# Fitting a nanobody to a HalX domain

Oily side chains favor being buried, while charged ones pay a price for leaving water unless they find a partner. The site considered here, on a HalX domain-containing protein from Natrialbaceae, mixes both kinds across helices and loops. A nanobody has to cover one without stranding the other.

All structures and outcomes here come from computational prediction, and none has been measured in an experiment.

Target sequence: MAPQSEHQERAFDLSREEQWVLHHTLLDRMESEVRSPADTDPPPLAVYRVFEKLEAGTHRFSQRERRCLRDELRQCVAAAETPDRDRPIAERLLVELETPDATDSVAEPLP

Starting nanobody: EVQLVESGGGLVQAGGSLRLSCVASGIIDADDIMAWYRQPPGNERDWVATITPRRTFYADSVKGRFTVSRDNAKNTLYLQMNSLEPEDTATYYCWDLDLEIWGQGTLVTVSS

Predicted complex (target, then binder):
């Protein structure tokens, strides 16, 4: 099976709970960035792009988008205000997103 | 090459309204994420609003007063500015986040 290009999107099979946690995490990020007193810059393009994909029901993310998601999820896991129900789901998402592309055994990767 | 050109700026009294336009001179993907920024005189550039295919986002200082919208048939991004305040005085820029290109800006001056 040919290895996937590092620029190709990787598909994920997200549970309903994972989708809800991820959607909420990104929405909070976009709302927090707007409210930052020292920072009127929008979130990075990848945050907006992934959020758009989630609302469209598309769970295929590029390498840059996956990196962005990992960063956001690490902050979510570390935050004291994160609900106890959400933290283990965010941790599971983080593990899934850290799986290297080179170990991908599904047929989706084509050079 | 794609260029973004802003227009619609001018002098307006506090409480007034202006509508800014940002016209693209070439092909812009309808799904591009676009934004408005502003730079007050002598200050850093501040984010104003972002539009995606499904949502709009606003800086707190303009929320409820400004509306970003898009007409893909005309390759035009708009910023409707209502209830203008003197602190809204700035050069306004549009930006295509996907192409990473800026317009040249249009000056808005709000007098008291």
């Amino acid at each position: 099976m040919a290895p996937q290009s590092e620029h190709q999107e990787r598909a994920f099979d997200l549970s309903r709970e994972e989708q809800w946690v991820l959607h909420h995490t990104l929405l909070d990020r976009m709302e927090s960035e707007v409210r930052s007193p020292a920072d009127t810059d929008p979130p990075p393009l990848a945050v907006y792009r992934v959020f758009e994909k989630l609302e469209a029901g598309t769970h295929r993310f590029s390498q840059r988008e996956r990196r962005c998601l990992r960063d956001e999820l690490r902050q979510c896991v570390a935050a004291a205000e994160t609900p106890d129900r959400d933290r283990p789901i965010a941790e599971r998402l983080l593990v899934e997103l850290e799986t290297p592309d080179a170990t991908d055994s599904v047929a989706e990767p084509l050079p | 090459e794609v260029q973004l050109v802003e227009s619609g700026g001018g002098l307006v009294q506090a409480g007034g309204s202006l509508r800014l336009s940002c016209v693209a001179s070439g092909i812009i993907d309808a799904d591009d994420i676009m934004a408005w920024y502003r730079q007050p005189p002598g200050n850093e550039r501040d984010w104003v609003a972002t539009i995606t295919p499904r949502r709009t986002f606003y800086a707190d200082s303009v929320k409820g007063r400004f509306t970003v919208s898009r007409d893909n048939a005309k390759n035009t991004l708009y910023l409707q500015m209502n209830s203008l305040e003197p602190e809204d005085t700035a050069t306004y820029y549009c930006w295509d986040l996907d192409l990473e290109i800026w317009g040249q800006g249009t000056l808005v001056t709000v007098s008291s």

Residues are numbered sequentially along each chain, without an antibody numbering scheme. Each candidate is made from, and compared with, the best design so far, called the template.

## 1. D32Y/R54V

Q: The binder's D32, in CDR1, grazes the target's R49. Its R54, in CDR2, lies against target E52, E55 and A56, forming a salt bridge with E52. What happens when they become tyrosine and valine?

A: The pair is predicted to destabilize the complex, so the template stays. No reliable binding arrangement emerges. Losing the salt bridge could matter, but so could the added ring, and the two effects cannot be separated.

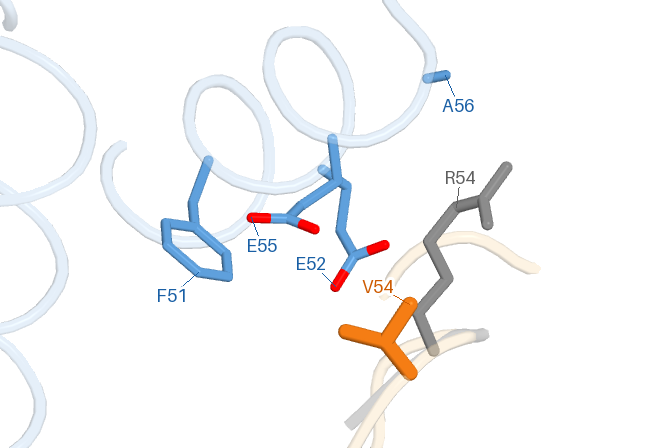
R54V beside target F51, E52, E55 and A56, with the old side chain gray, the new one orange and target residues blue. In every panel, a dashed line is a polar contact in that particular model; the discussion ignores those that don't recur across predictions.

## 2. I33V/Y58L

Q: Binder I33, in CDR1, rests on target L45, Y48 and R49, while Y58 in CDR2 has no consistent contact. How do valine and leucine fare in their places?

A: Together they are predicted to stabilize the complex, and both enter the template. V33 keeps L45 and Y48 but lets go of R49, L58 stays off the target, and binder F57 picks up target F51. A shorter side chain may let the surfaces settle together, though neither change can be credited alone.

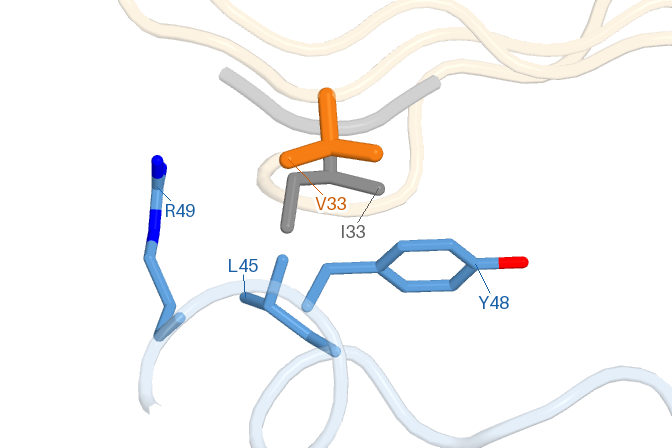
I33V with target L45, Y48 and R49.

## 3. T52K

Q: In CDR2, binder T52 touches target Y48 and hydrogen-bonds to target E52. What does a positively charged lysine do here?

A: It is predicted to destabilize the complex greatly and is dropped. The model finds no convincing placement for the binder. Despite the opposite charges, lysine is probably too long for a spot that threonine already spans.

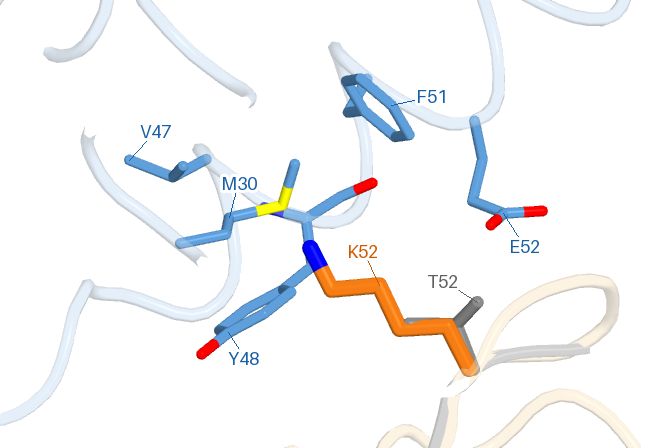
T52K laid onto the earlier design's pose, among target M30, V47, Y48, F51 and E52.

## 4. D98Y

Q: Binder D98, in CDR3, sits against target L45 and forms a salt bridge with R49. How does tyrosine compare?

A: The prediction is a far less stable complex, so D98 stays. The docking becomes uncertain. Tyrosine adds bulk and removes the negative charge that balances R49, and either could be responsible.

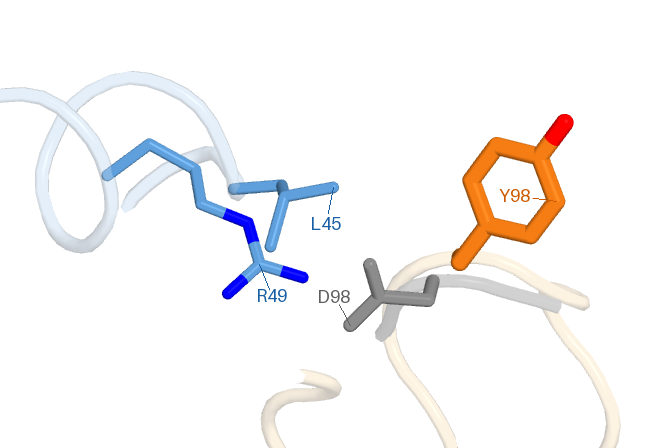
D98Y laid onto the earlier design's pose, beside target L45 and R49.

## 5. D31Q

Q: The backbone of binder D31, in CDR1, hydrogen-bonds to target R49. What follows when its side chain becomes glutamine?

A: Severe destabilization is predicted, and the change is discarded. No dependable pose remains. Glutamine has the same backbone atoms, so aspartate may contribute something else, such as attraction to R49 or support for the loop's shape.

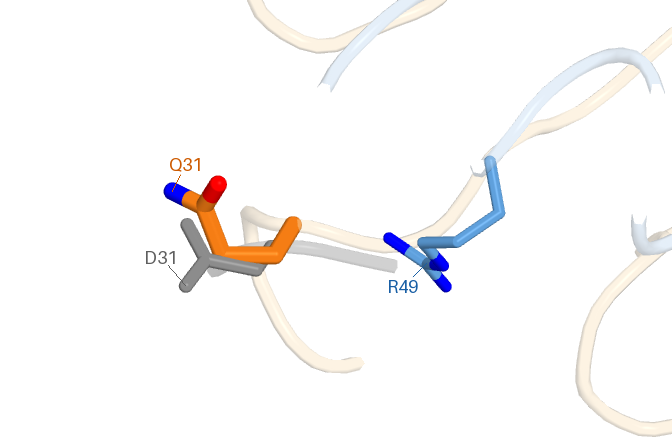
D31Q next to target R49.

## 6. L97F

Q: Binder L97, in CDR3, nestles against target L45 and Y48. What is the effect of phenylalanine?

A: This candidate is predicted to stabilize the complex and becomes the template. F97 keeps both partners and also reaches target P42 and P43. Flat aromatic faces pack well on proline rings, which likely explains the gain.

The surroundings adjust too. Binder W47 meets target E31, F57 reaches L27, and S61 hydrogen-bonds to E33, while binder T52 and F57 leave Y48.

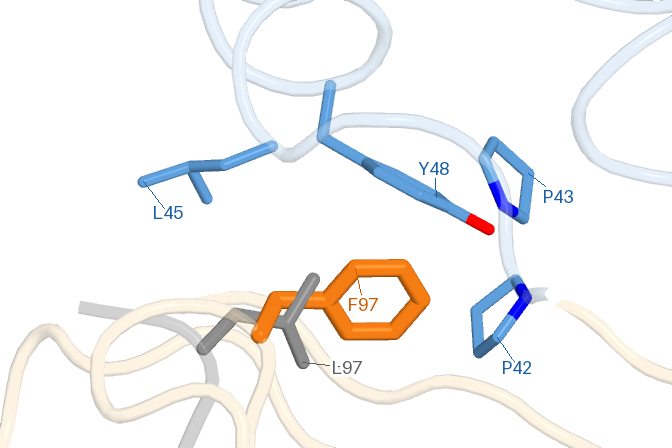
L97F among target P42, P43, L45 and Y48.

## 7. D32H

Q: Binder D32 still only brushes target R49. How does histidine behave at this edge of the interface?

A: A more stable complex is predicted, and H32 is carried forward. It touches R49 just as lightly as aspartate does, so the contacts do not explain the improvement.

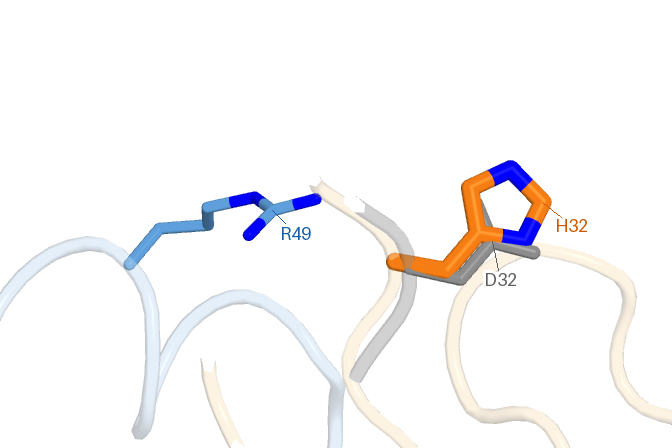
D32H near target R49.

## 8. T52W/F97M

Q: Binder T52 hydrogen-bonds to target E52, and binder F97 covers P42, P43, L45 and Y48. What if they become tryptophan and methionine?

A: The combination is predicted to be strongly destabilizing and is set aside. The binder has no trustworthy pose. Tryptophan may crowd the target helix, and flexible methionine may be a poor substitute for a flat ring, but the blame cannot be divided.

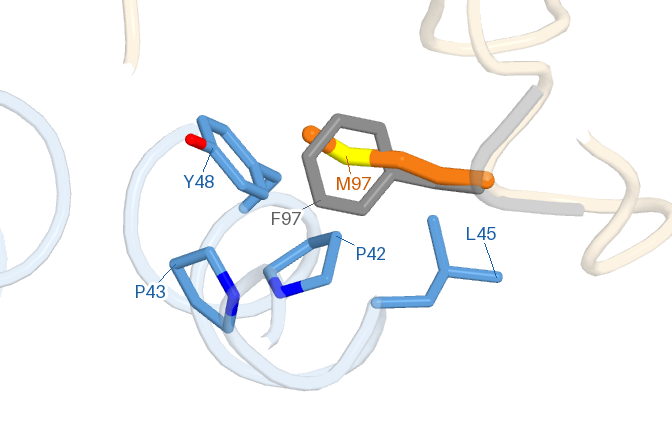
F97M laid onto the earlier design's pose, with target P42, P43, L45 and Y48.

## 9. T52D

Q: Aspartate is close to threonine in size. What happens when it replaces binder T52, the hydrogen-bond partner of target E52?

A: It is predicted to destabilize the complex sharply, so T52 remains. No clear docking results. A negative charge in place of a hydrogen-bond donor probably repels E52. Taken with the lysine result, this suggests a need for something both compact and neutral.

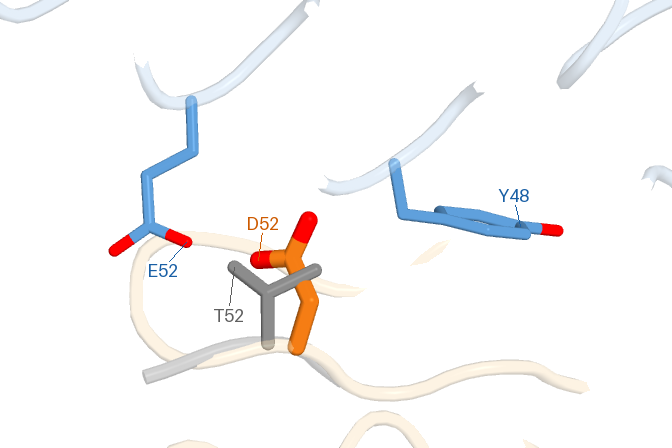
T52D beside target Y48 and E52.

## 10. F97Y

Q: Binder F97 lies across target P42, P43, L45 and Y48. What difference does tyrosine's extra hydroxyl make?

A: A large loss of stability is predicted, and the template keeps F97. Y97 retains those partners and even hydrogen-bonds to Y48, as binder T50 now does. However, binder D46 loses target E33 and V34, and binder W102 loses P42. Accommodating a polar group in this oily patch may cost more than the new bonds repay.

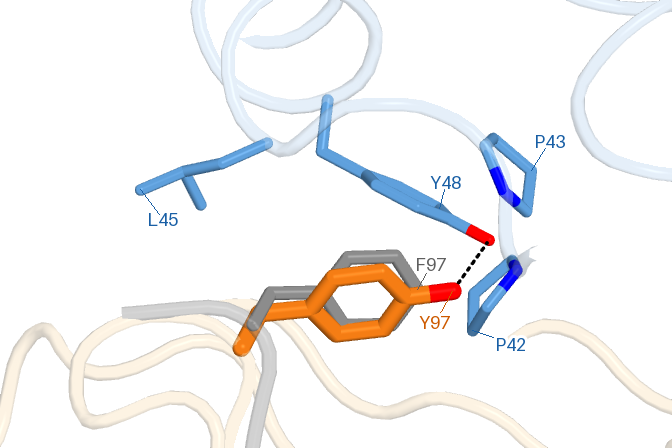
F97Y among target P42, P43, L45 and Y48.

## 11. F57N

Q: In CDR2, binder F57 is surrounded by target L27, M30, E31 and F51. How does small, polar asparagine do there?

A: The change is predicted to destabilize the complex substantially and is not kept. The binder shifts, with N57 hydrogen-bonding to Y48 and the backbone of M30. Binder D31 gains a salt bridge to R49, but framework Y37 leaves target P42, and E44 leaves P37 and T40. The ring's hydrophobic packing seems to hold the pose in a way these polar bonds cannot.

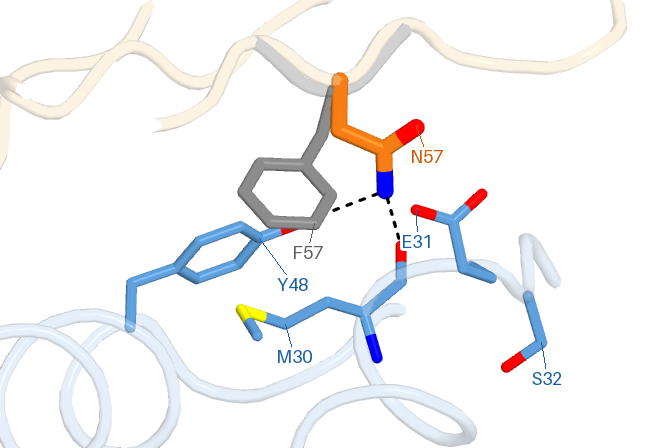
F57N with the old binder laid onto the new pose, near target M30, E31, S32 and Y48.

## 12. F97L

Q: With H32 now in the template, what comes of returning binder F97, which spans target P42, P43, L45 and Y48, to leucine?

A: The complex is predicted to be much less stable, so the reversal is rejected. L97 holds L45 and Y48 but misses the prolines, and binder E44 loses target T40. This supports the idea that the ring's reach is what counts.

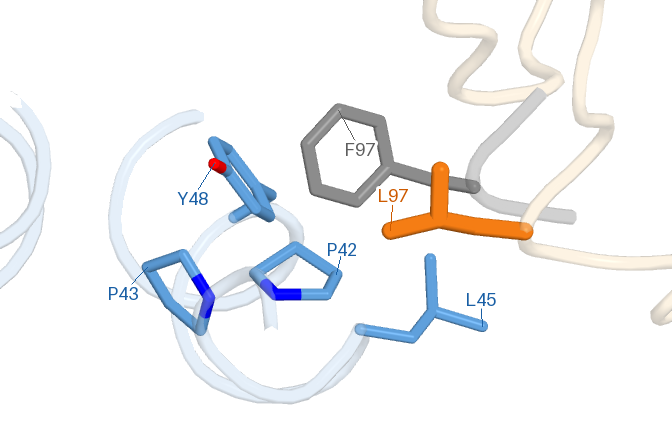
F97L with target P42, P43, L45 and Y48.

## 13. R55N

Q: Binder R55, in CDR2, leans on target F51 and forms a salt bridge with E55. What does neutral asparagine do instead?

A: Predicted stability is essentially unchanged, and the template keeps R55. N55 hydrogen-bonds to target E52 and E55, and the backbone of binder R54 also bonds to E52. These links appear to make up for the lost salt bridge and packing.

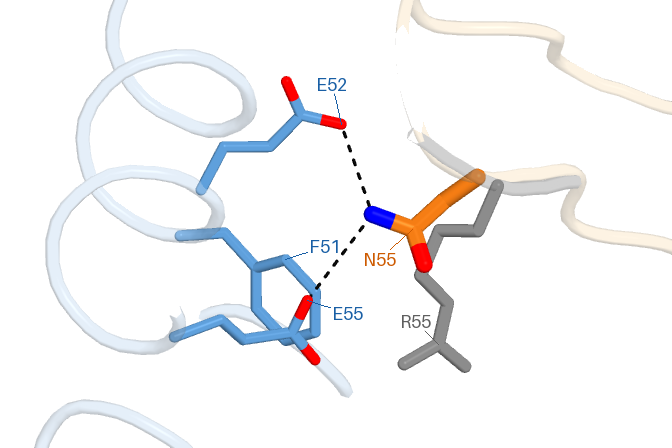
R55N beside target F51, E52 and E55.

## 14. T50F

Q: Binder T50, in CDR2, sits against target Y48. What happens with phenylalanine facing that ring?

A: The swap is predicted to destabilize the complex heavily and goes no further. The model cannot place the binder with confidence. Aromatic rings can pair well, but there is probably too little room here.

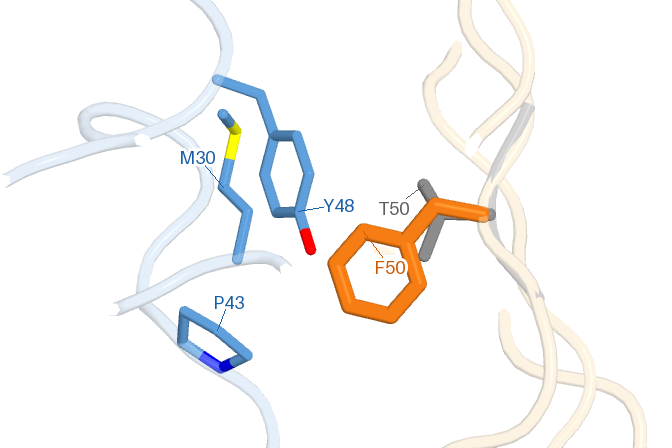
T50F laid onto the earlier design's pose, near target M30, P43 and Y48.

## 15. D31Y

Q: Binder D31 meets target R49 through a backbone hydrogen bond. How does tyrosine fare in this position?

A: The prediction is a major destabilization, leaving D31 in place. The backbone bond survives, although binder D46 loses target E33 and V34. Glutamine and tyrosine are both larger and uncharged, so aspartate's charge or compactness may be what matters.

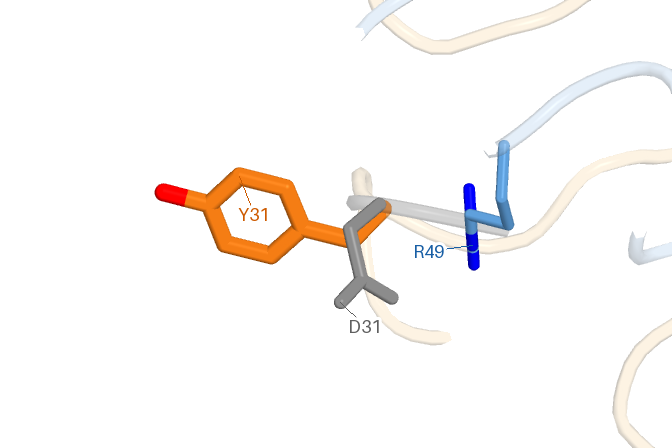
D31Y next to target R49.

## 16. T52Y/R55Q

Q: Binder T52 hydrogen-bonds to target E52, while binder R55 engages F51 and E55. What do tyrosine and glutamine do together?

A: They are predicted to destabilize the complex considerably, and neither is adopted. Y52 presses against M30, Y48 and E52 and bonds to the backbone of Y48, but the side-chain bond to E52 is gone. Q55 only skims F51 and E55. Earlier results make position 52 a suspect, though either change could contribute.

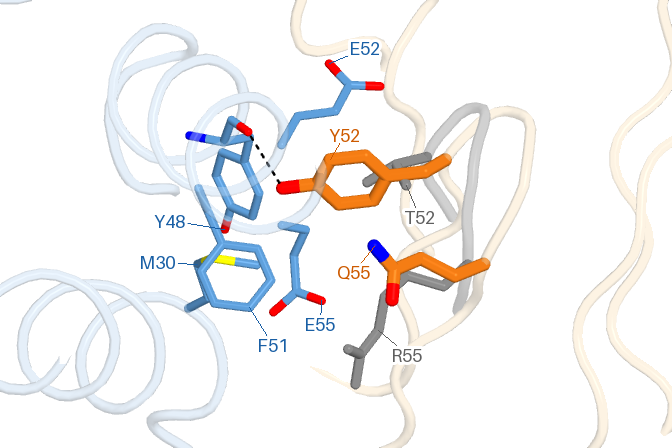
T52Y/R55Q among target M30, Y48, F51, E52 and E55.

## The resulting design

The best design is candidate 7, carrying D32H/I33V/Y58L/L97F. It is predicted to form a far more stable complex than the starting nanobody, with moderate confidence in the modelled interface.

Final sequence: EVQLVESGGGLVQAGGSLRLSCVASGIIDADHVMAWYRQPPGNERDWVATITPRRTFLADSVKGRFTVSRDNAKNTLYLQMNSLEPEDTATYYCWDFDLEIWGQGTLVTVSS

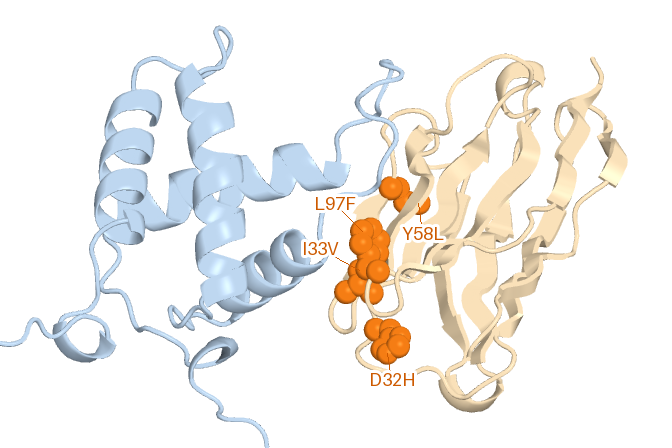
The final complex, with the target pale blue, the binder pale orange and side chains that differ from the start as orange spheres.

## What this target wants

The predictions favor phenylalanine at binder positions 97 and 57. F97 covers target P42, P43, L45 and Y48, while F57 fits among L27, M30, E31 and F51. Binder V33 adds packing on L45 and Y48, and Y37, W95 and W102 gather around P42.

Near target R49, they favor aspartate at binder positions 31 and 98, with histidine preferred over aspartate at 32 for unclear reasons. Facing target Y48 and E52, compact, neutral threonines suit binder positions 50 and 52. Position 55 accepts either arginine or asparagine as a partner for target E55.

The predictions argue against bulk at binder position 50, long or charged side chains at 52, and removing the aspartates at 31 or 98. They also disfavor shrinking either phenylalanine or making it polar, even when that creates new hydrogen bonds.